The target is a TetR/AcrR family transcriptional regulator C-terminal domain-containing protein from Streptomyces.

Target sequence: MLSVARALRRRLRDHPHLVALVHERGLTDRMFLPAQRVLAREAHAAGLRGERAAEFVRAVQFQVVGHVLVERNRERAPAQHPAQEELRDAVSAGDDPALARALARPVDTERLFTTAVGALVRALLAPREEHPGADGRPGSR

Starting minibinder: SLQALIRRVRKDYEEVYPKSSPGKKRKLKATGDAILAHDAAGDDAGTEDAIVAFLHVLFFDDIFN

All structures and binding effects described here come from computational prediction, not from measurement.

The first mutant is H56Y/D61S. In the binder's third helix, His56 hydrogen-bonds to the backbone of the target's Arg30 and rests against Met31 and Pro34, while the loop residue Asp61 has no steady partner. Predicted affinity is lower than for the starting design, which remains the current lead. The model cannot place the mutant reliably. Loss of the histidine's hydrogen bond is a plausible cause, though the substitutions are not tested separately.

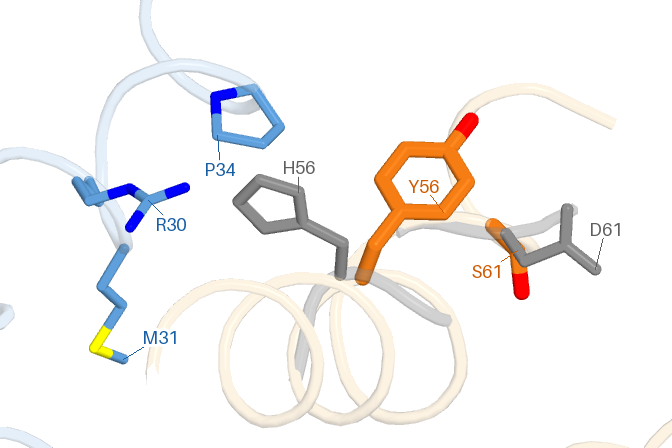
H56Y/D61S with the target's Arg30, Met31 and Pro34; old side chains are gray, new ones orange and target residues blue. Only one of the repeated predictions is pictured each time, with dashes for its possible hydrogen bonds; the text counts only contacts that most of the models share.

D49N/D62Q neutralizes two binder acids: Asp49 in helix 3 forms a salt bridge with the target's Arg30, and Asp62 in the following loop with Arg11. The pair is predicted to weaken binding. No trustworthy complex emerges, perhaps because amides can hydrogen-bond to arginine but cannot balance its charge.

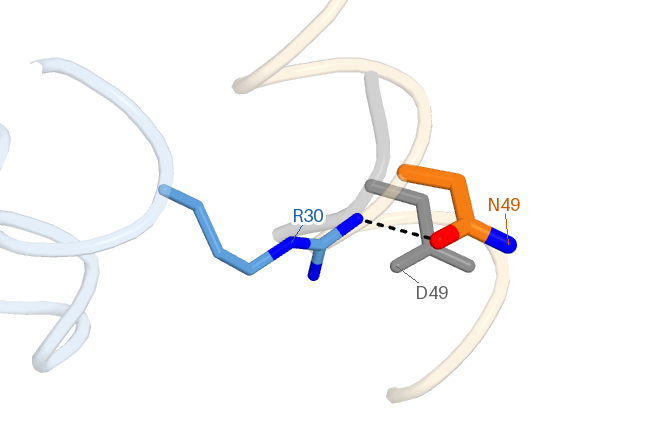
D49N and the target's Arg30.

E48Y replaces a helix 3 glutamate that only grazes the target's Arg25, Leu27 and Arg30. The predicted effect is positive, and this mutant becomes the current lead. Tyr48 hydrogen-bonds to Arg25 and packs against both it and Leu27, apparently making use of a mixed polar and hydrophobic patch. In helix 1, the binder's Asp12 also gains a hydrogen bond to the target's His15.

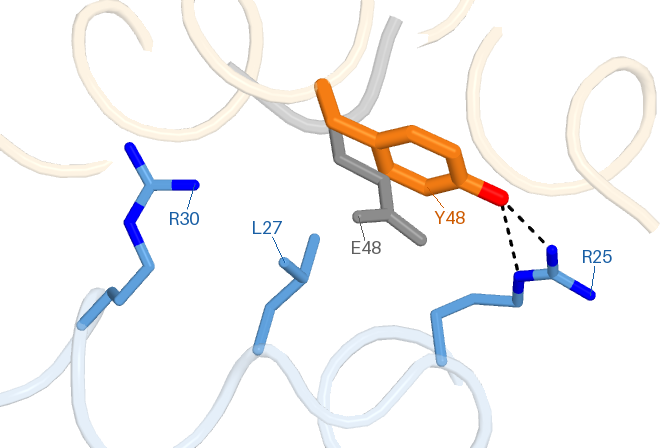
E48Y with the target's Arg25, Leu27 and Arg30.

L58F enlarges a helix 3 residue that lies at the fringe of the target's Arg11, His15 and Leu18. The mutant is expected to be a weaker binder and is dropped. Phe58 does pack against His15 and Leu18, and its backbone hydrogen-bonds to Arg11, but the binder shifts. Its Arg8 leaves the target's Leu18 and Leu21, and its Asp12 loses the bond to His15, which may outweigh the added packing.

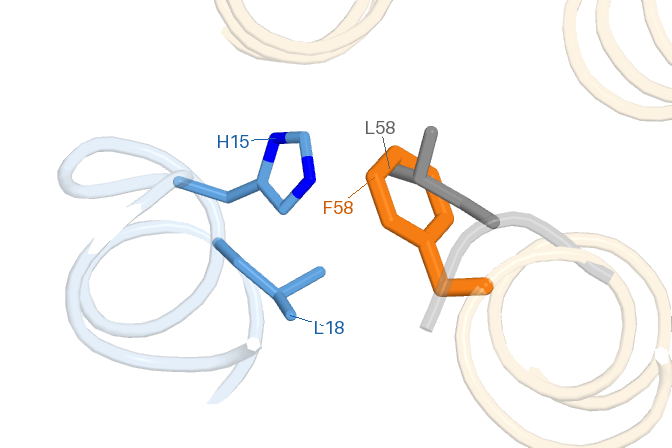
L58F with the target's His15 and Leu18.

In D49Y/L55N, the binder gives up the Asp49 salt bridge to the target's Arg30 and the packing of Leu55 against Leu18 and Met31. Predicted affinity is much lower. The binding position becomes uncertain. Either removing the charge or putting a polar amide against hydrophobic side chains could be responsible.

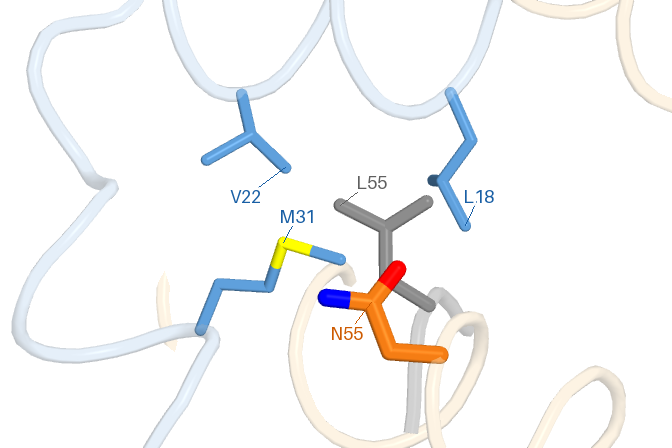
L55N with the target's Leu18, Val22 and Met31.

V9I adds a carbon to Val9 in helix 1, which has only glancing contact with the target's Leu18 in the current lead. By the model, this mutant is less likely to bind. It has no dependable modelled position, and the contacts do not explain why so small a change matters.

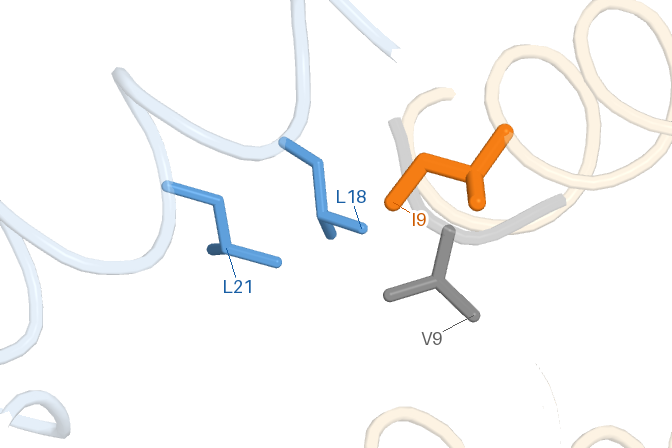
V9I with the target's Leu18 and Leu21.

D12H/L58F combines the earlier phenylalanine with a change in helix 1. Asp12 hydrogen-bonds to the target's His15 and touches Leu18, while Leu58 lies loosely beside these residues and Arg11. The pair is predicted to strengthen binding greatly and becomes the current lead. His12 keeps the hydrogen bond, and both new rings pack against His15 and Leu18. Since L58F alone is unfavorable, histidine makes the difference when Phe58 is present, possibly by supplying a ring and a polar group together. Its effect without Phe58 is unknown.

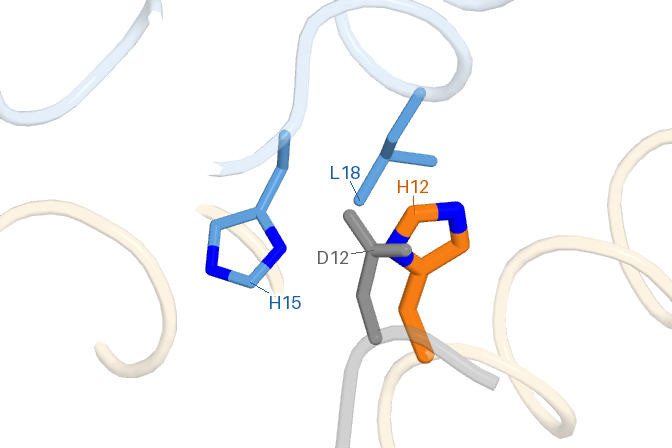
D12H with the target's His15 and Leu18.

F58P/I63K replaces Phe58, which covers the target's His15 and Leu18, and the loop residue Ile63, which lies against Ala7, Leu8 and Arg11. The predicted effect is strongly negative. No convincing arrangement is found. Proline may distort helix 3, and lysine would bring a positive charge near the target's Arg11.

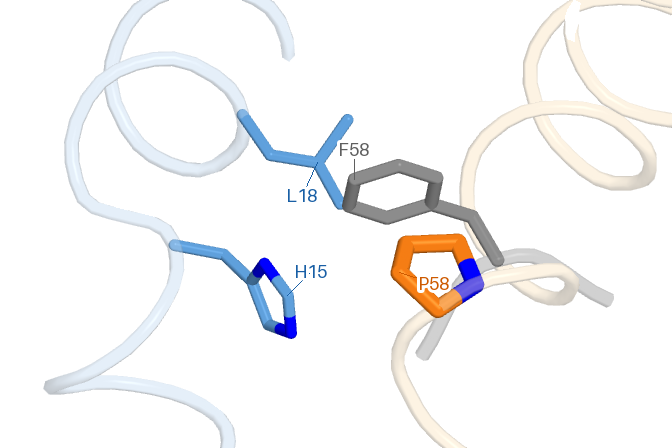
F58P with the target's His15 and Leu18.

H56T/F60S shrinks two residues on one face of helix 3. His56 bonds to the backbone of the target's Arg30, and Phe60 nestles among Leu8, Met31, Phe32, Pro34 and Ala35. This is expected to be a far weaker binder. The model fails to settle on a complex, probably because small polar side chains leave this hydrophobic surface uncovered, though the share of each is unknown.

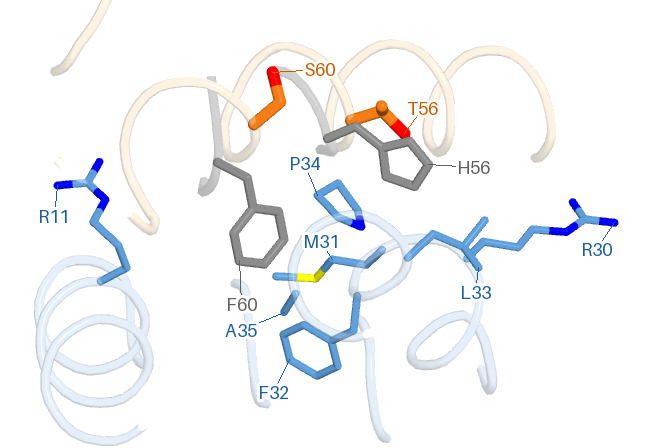
H56T/F60S with the target's Arg11 and the stretch from Arg30 to Ala35.

H56F changes only the histidine that bonds to the target's Arg30 backbone and packs against Met31 and Pro34. Predicted affinity is far lower. Again the binder cannot be placed with confidence. Phenylalanine keeps a ring but has no side-chain donor, and together with the tyrosine and threonine mutants this suggests that the site needs histidine's particular size and hydrogen-bond geometry.

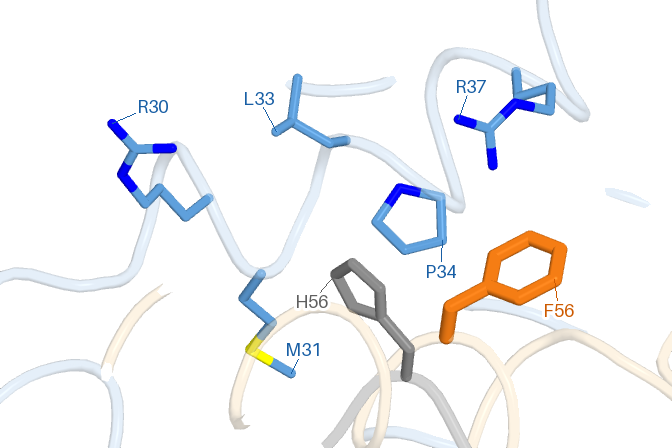
H56F with the target's Arg30, Met31, Leu33, Pro34 and Arg37.

D49S alters Asp49, the binder's salt-bridge partner for the target's Arg30, on its own. It is predicted to weaken binding sharply. Ser49 scarcely reaches the arginine. As with the asparagine and tyrosine mutants, the missing negative charge is a likely cause.

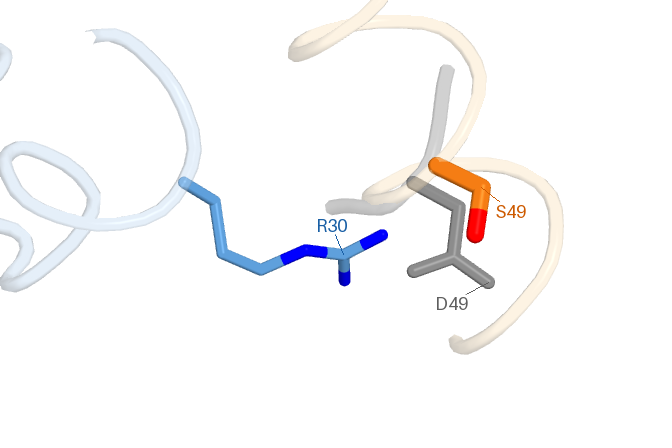
D49S and the target's Arg30.

G32L/I63L changes Gly32 in helix 2, which has no steady target contact, and Ile63, which touches the target's Ala7, Leu8 and Arg11. The mutant is more likely to bind, by the model, and takes over as the current lead. Leu32 makes no lasting contact either, Leu63 retains Leu8 and Arg11, and the binder's Arg8 now meets the target's His17. These contacts explain little. Replacing glycine might steady helix 2, but neither substitution can be credited alone.

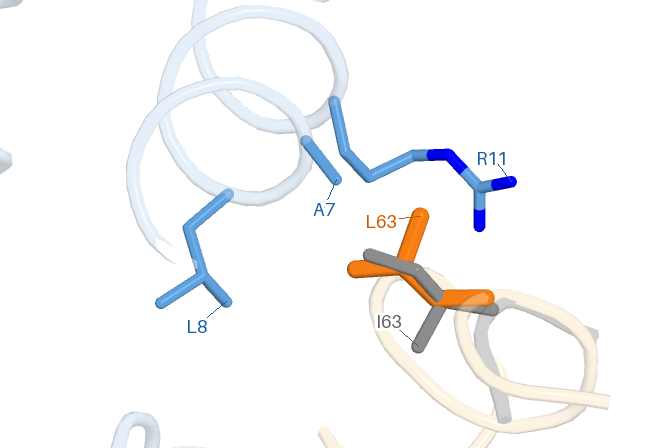
I63L with the target's Ala7, Leu8 and Arg11.

H12D/E14D restores aspartate in place of His12, which bonds to the target's His15 and packs against Leu18, and shortens the binder's Glu14, which has no steady partner. The predicted effect is negative, by a wide margin. Asp12 moves to the target's Pro16 and His17, hydrogen-bonding to the latter, and the binder's Arg8 loses Leu18 and Leu21. This fits the earlier sign that Phe58 works poorly with Asp12, although E14D may contribute.

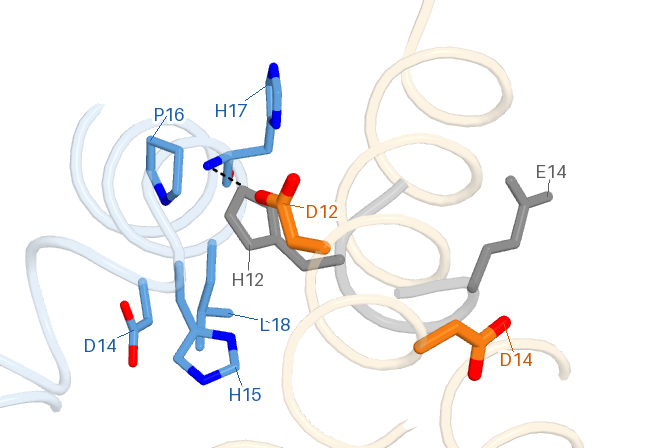
H12D/E14D with the target's Asp14 through Leu18, the old binder superimposed on the new pose.

H12F puts a nonpolar ring in place of the histidine that engages the target's His15 and Leu18. Predicted affinity is lower. Phe12 packs against His17 and Leu18 but abandons His15, and the binder's Arg8 loses contact with His17 and Leu18. A ring alone appears insufficient without the hydrogen bond.

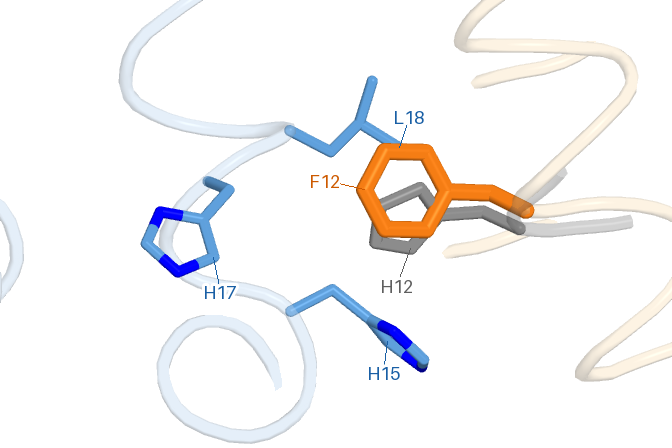
H12F with the target's His15, His17 and Leu18.

F64Y adds a hydroxyl to Phe64, in the binder's final loop, which packs against the target's Val4, Leu8 and Val38. Predicted affinity is essentially unchanged, so the current lead stays. Tyr64 lies against Arg41 instead, while the binder's Leu63 picks up Val38. The loop seems able to trade one set of contacts for another.

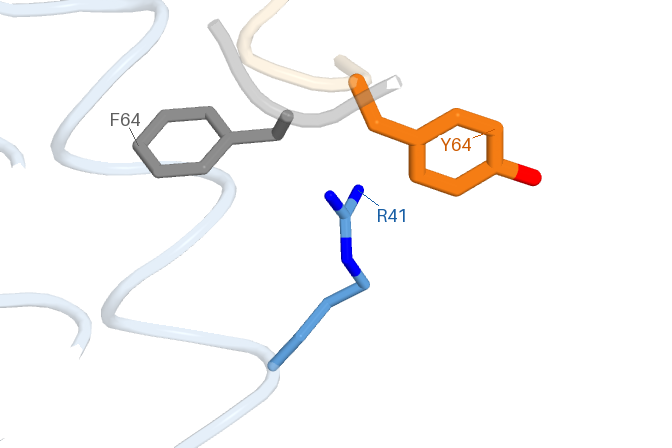
F64Y and the target's Arg41, with the old binder superimposed on the new pose.

I51F enlarges Ile51 in helix 3, which just brushes the target's Leu27. The predicted effect is about neutral, and the substitution is not kept. Phe51 reaches Leu18 and Leu27, but the binder's His12 loses packing with His15, and its Arg8 with His17 and Leu18. The gains and losses may cancel.

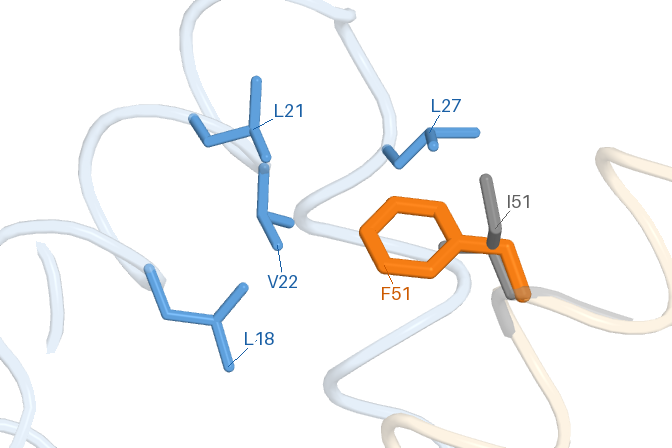
I51F with the target's Leu18, Leu21, Val22 and Leu27.

V52W places tryptophan where the small Val52 of helix 3 meets the target's Arg30. The mutant is much less likely to bind, by the model. No reliable complex forms, plausibly because the indole is too bulky to fit beside the arginine.

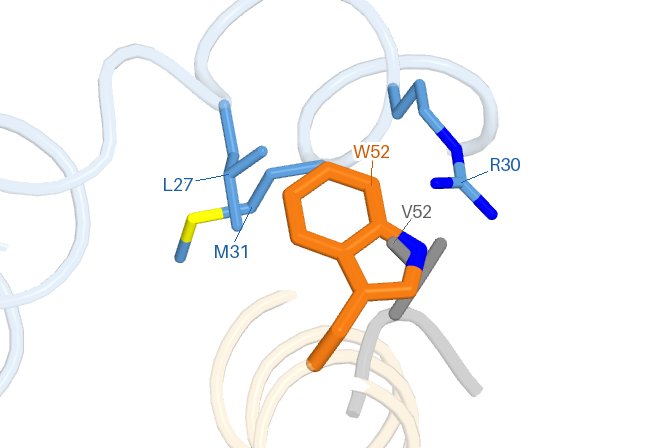
V52W with the target's Leu27, Arg30 and Met31.

Y48D replaces the tyrosine that hydrogen-bonds to the target's Arg25 and rests on Leu27. It is predicted to strengthen binding, giving a new current lead. Asp48 forms a salt bridge with Arg25 and keeps the Leu27 contact, while the binder's Leu2 gains Arg25 and its Val52 regains Leu27. The original glutamate carried the same charge yet hardly engaged, so the shorter side chain probably positions its carboxylate better.

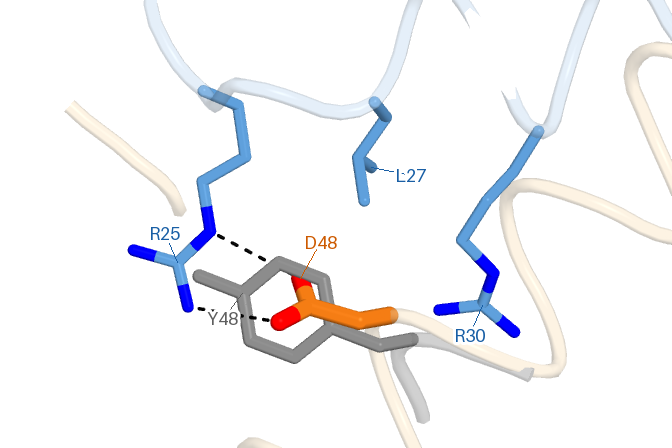
Y48D with the target's Arg25, Leu27 and Arg30.

D49E lengthens the acid that pairs with the target's Arg30. Predicted affinity stays about level, and Asp49 is retained. Glu49 makes little direct contact with the arginine yet avoids the penalty seen with serine, suggesting that nearby negative charge matters more than an exact salt bridge.

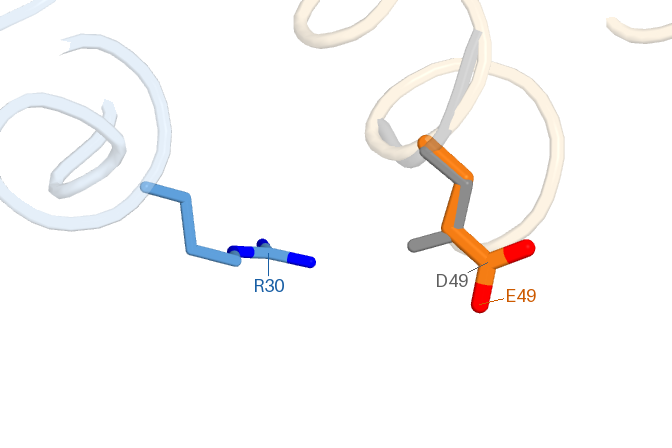
D49E and the target's Arg30.

The best design overall is the Y48D mutant, which differs from the start by D12H/G32L/E48D/L58F/I63L. It has a confidently modelled interface and is expected to be a far stronger binder.

Final sequence: SLQALIRRVRKHYEEVYPKSSPGKKRKLKATLDAILAHDAAGDDAGTDDAIVAFLHVFFFDDLFN

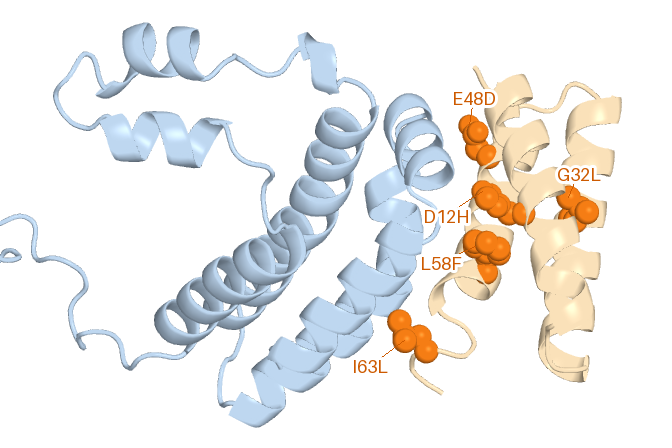
The final complex, with the target pale blue, the binder pale orange and side chains that differ from the start shown as orange spheres.

The predictions favor a hydrophobic core on helix 3, flanked by acids. The binder's Leu55, Phe59 and Phe60 cover the target's Leu8, Leu18, Met31 and their neighbors, although Phe59 is never varied and the other two change only in double mutants. Around them, the target's arginines are best met by negative charge: aspartate at binder position 48 for Arg25, aspartate or glutamate at 49 for Arg30 and, less certainly, Asp62 for Arg11.

The model also prefers two binder histidines, His56 at the backbone of the target's Arg30 and His12, accompanied by Phe58, at His15 and Leu18. Positions 51 and 64 tolerate the aromatic substitutions tried, without predicted gain. The changes to avoid are swapping either histidine for a nonpolar ring, neutralizing position 49, enlarging Val9 or Val52, pairing Phe58 with Asp12 and, on the evidence of double mutants, putting proline or small polar residues into the core.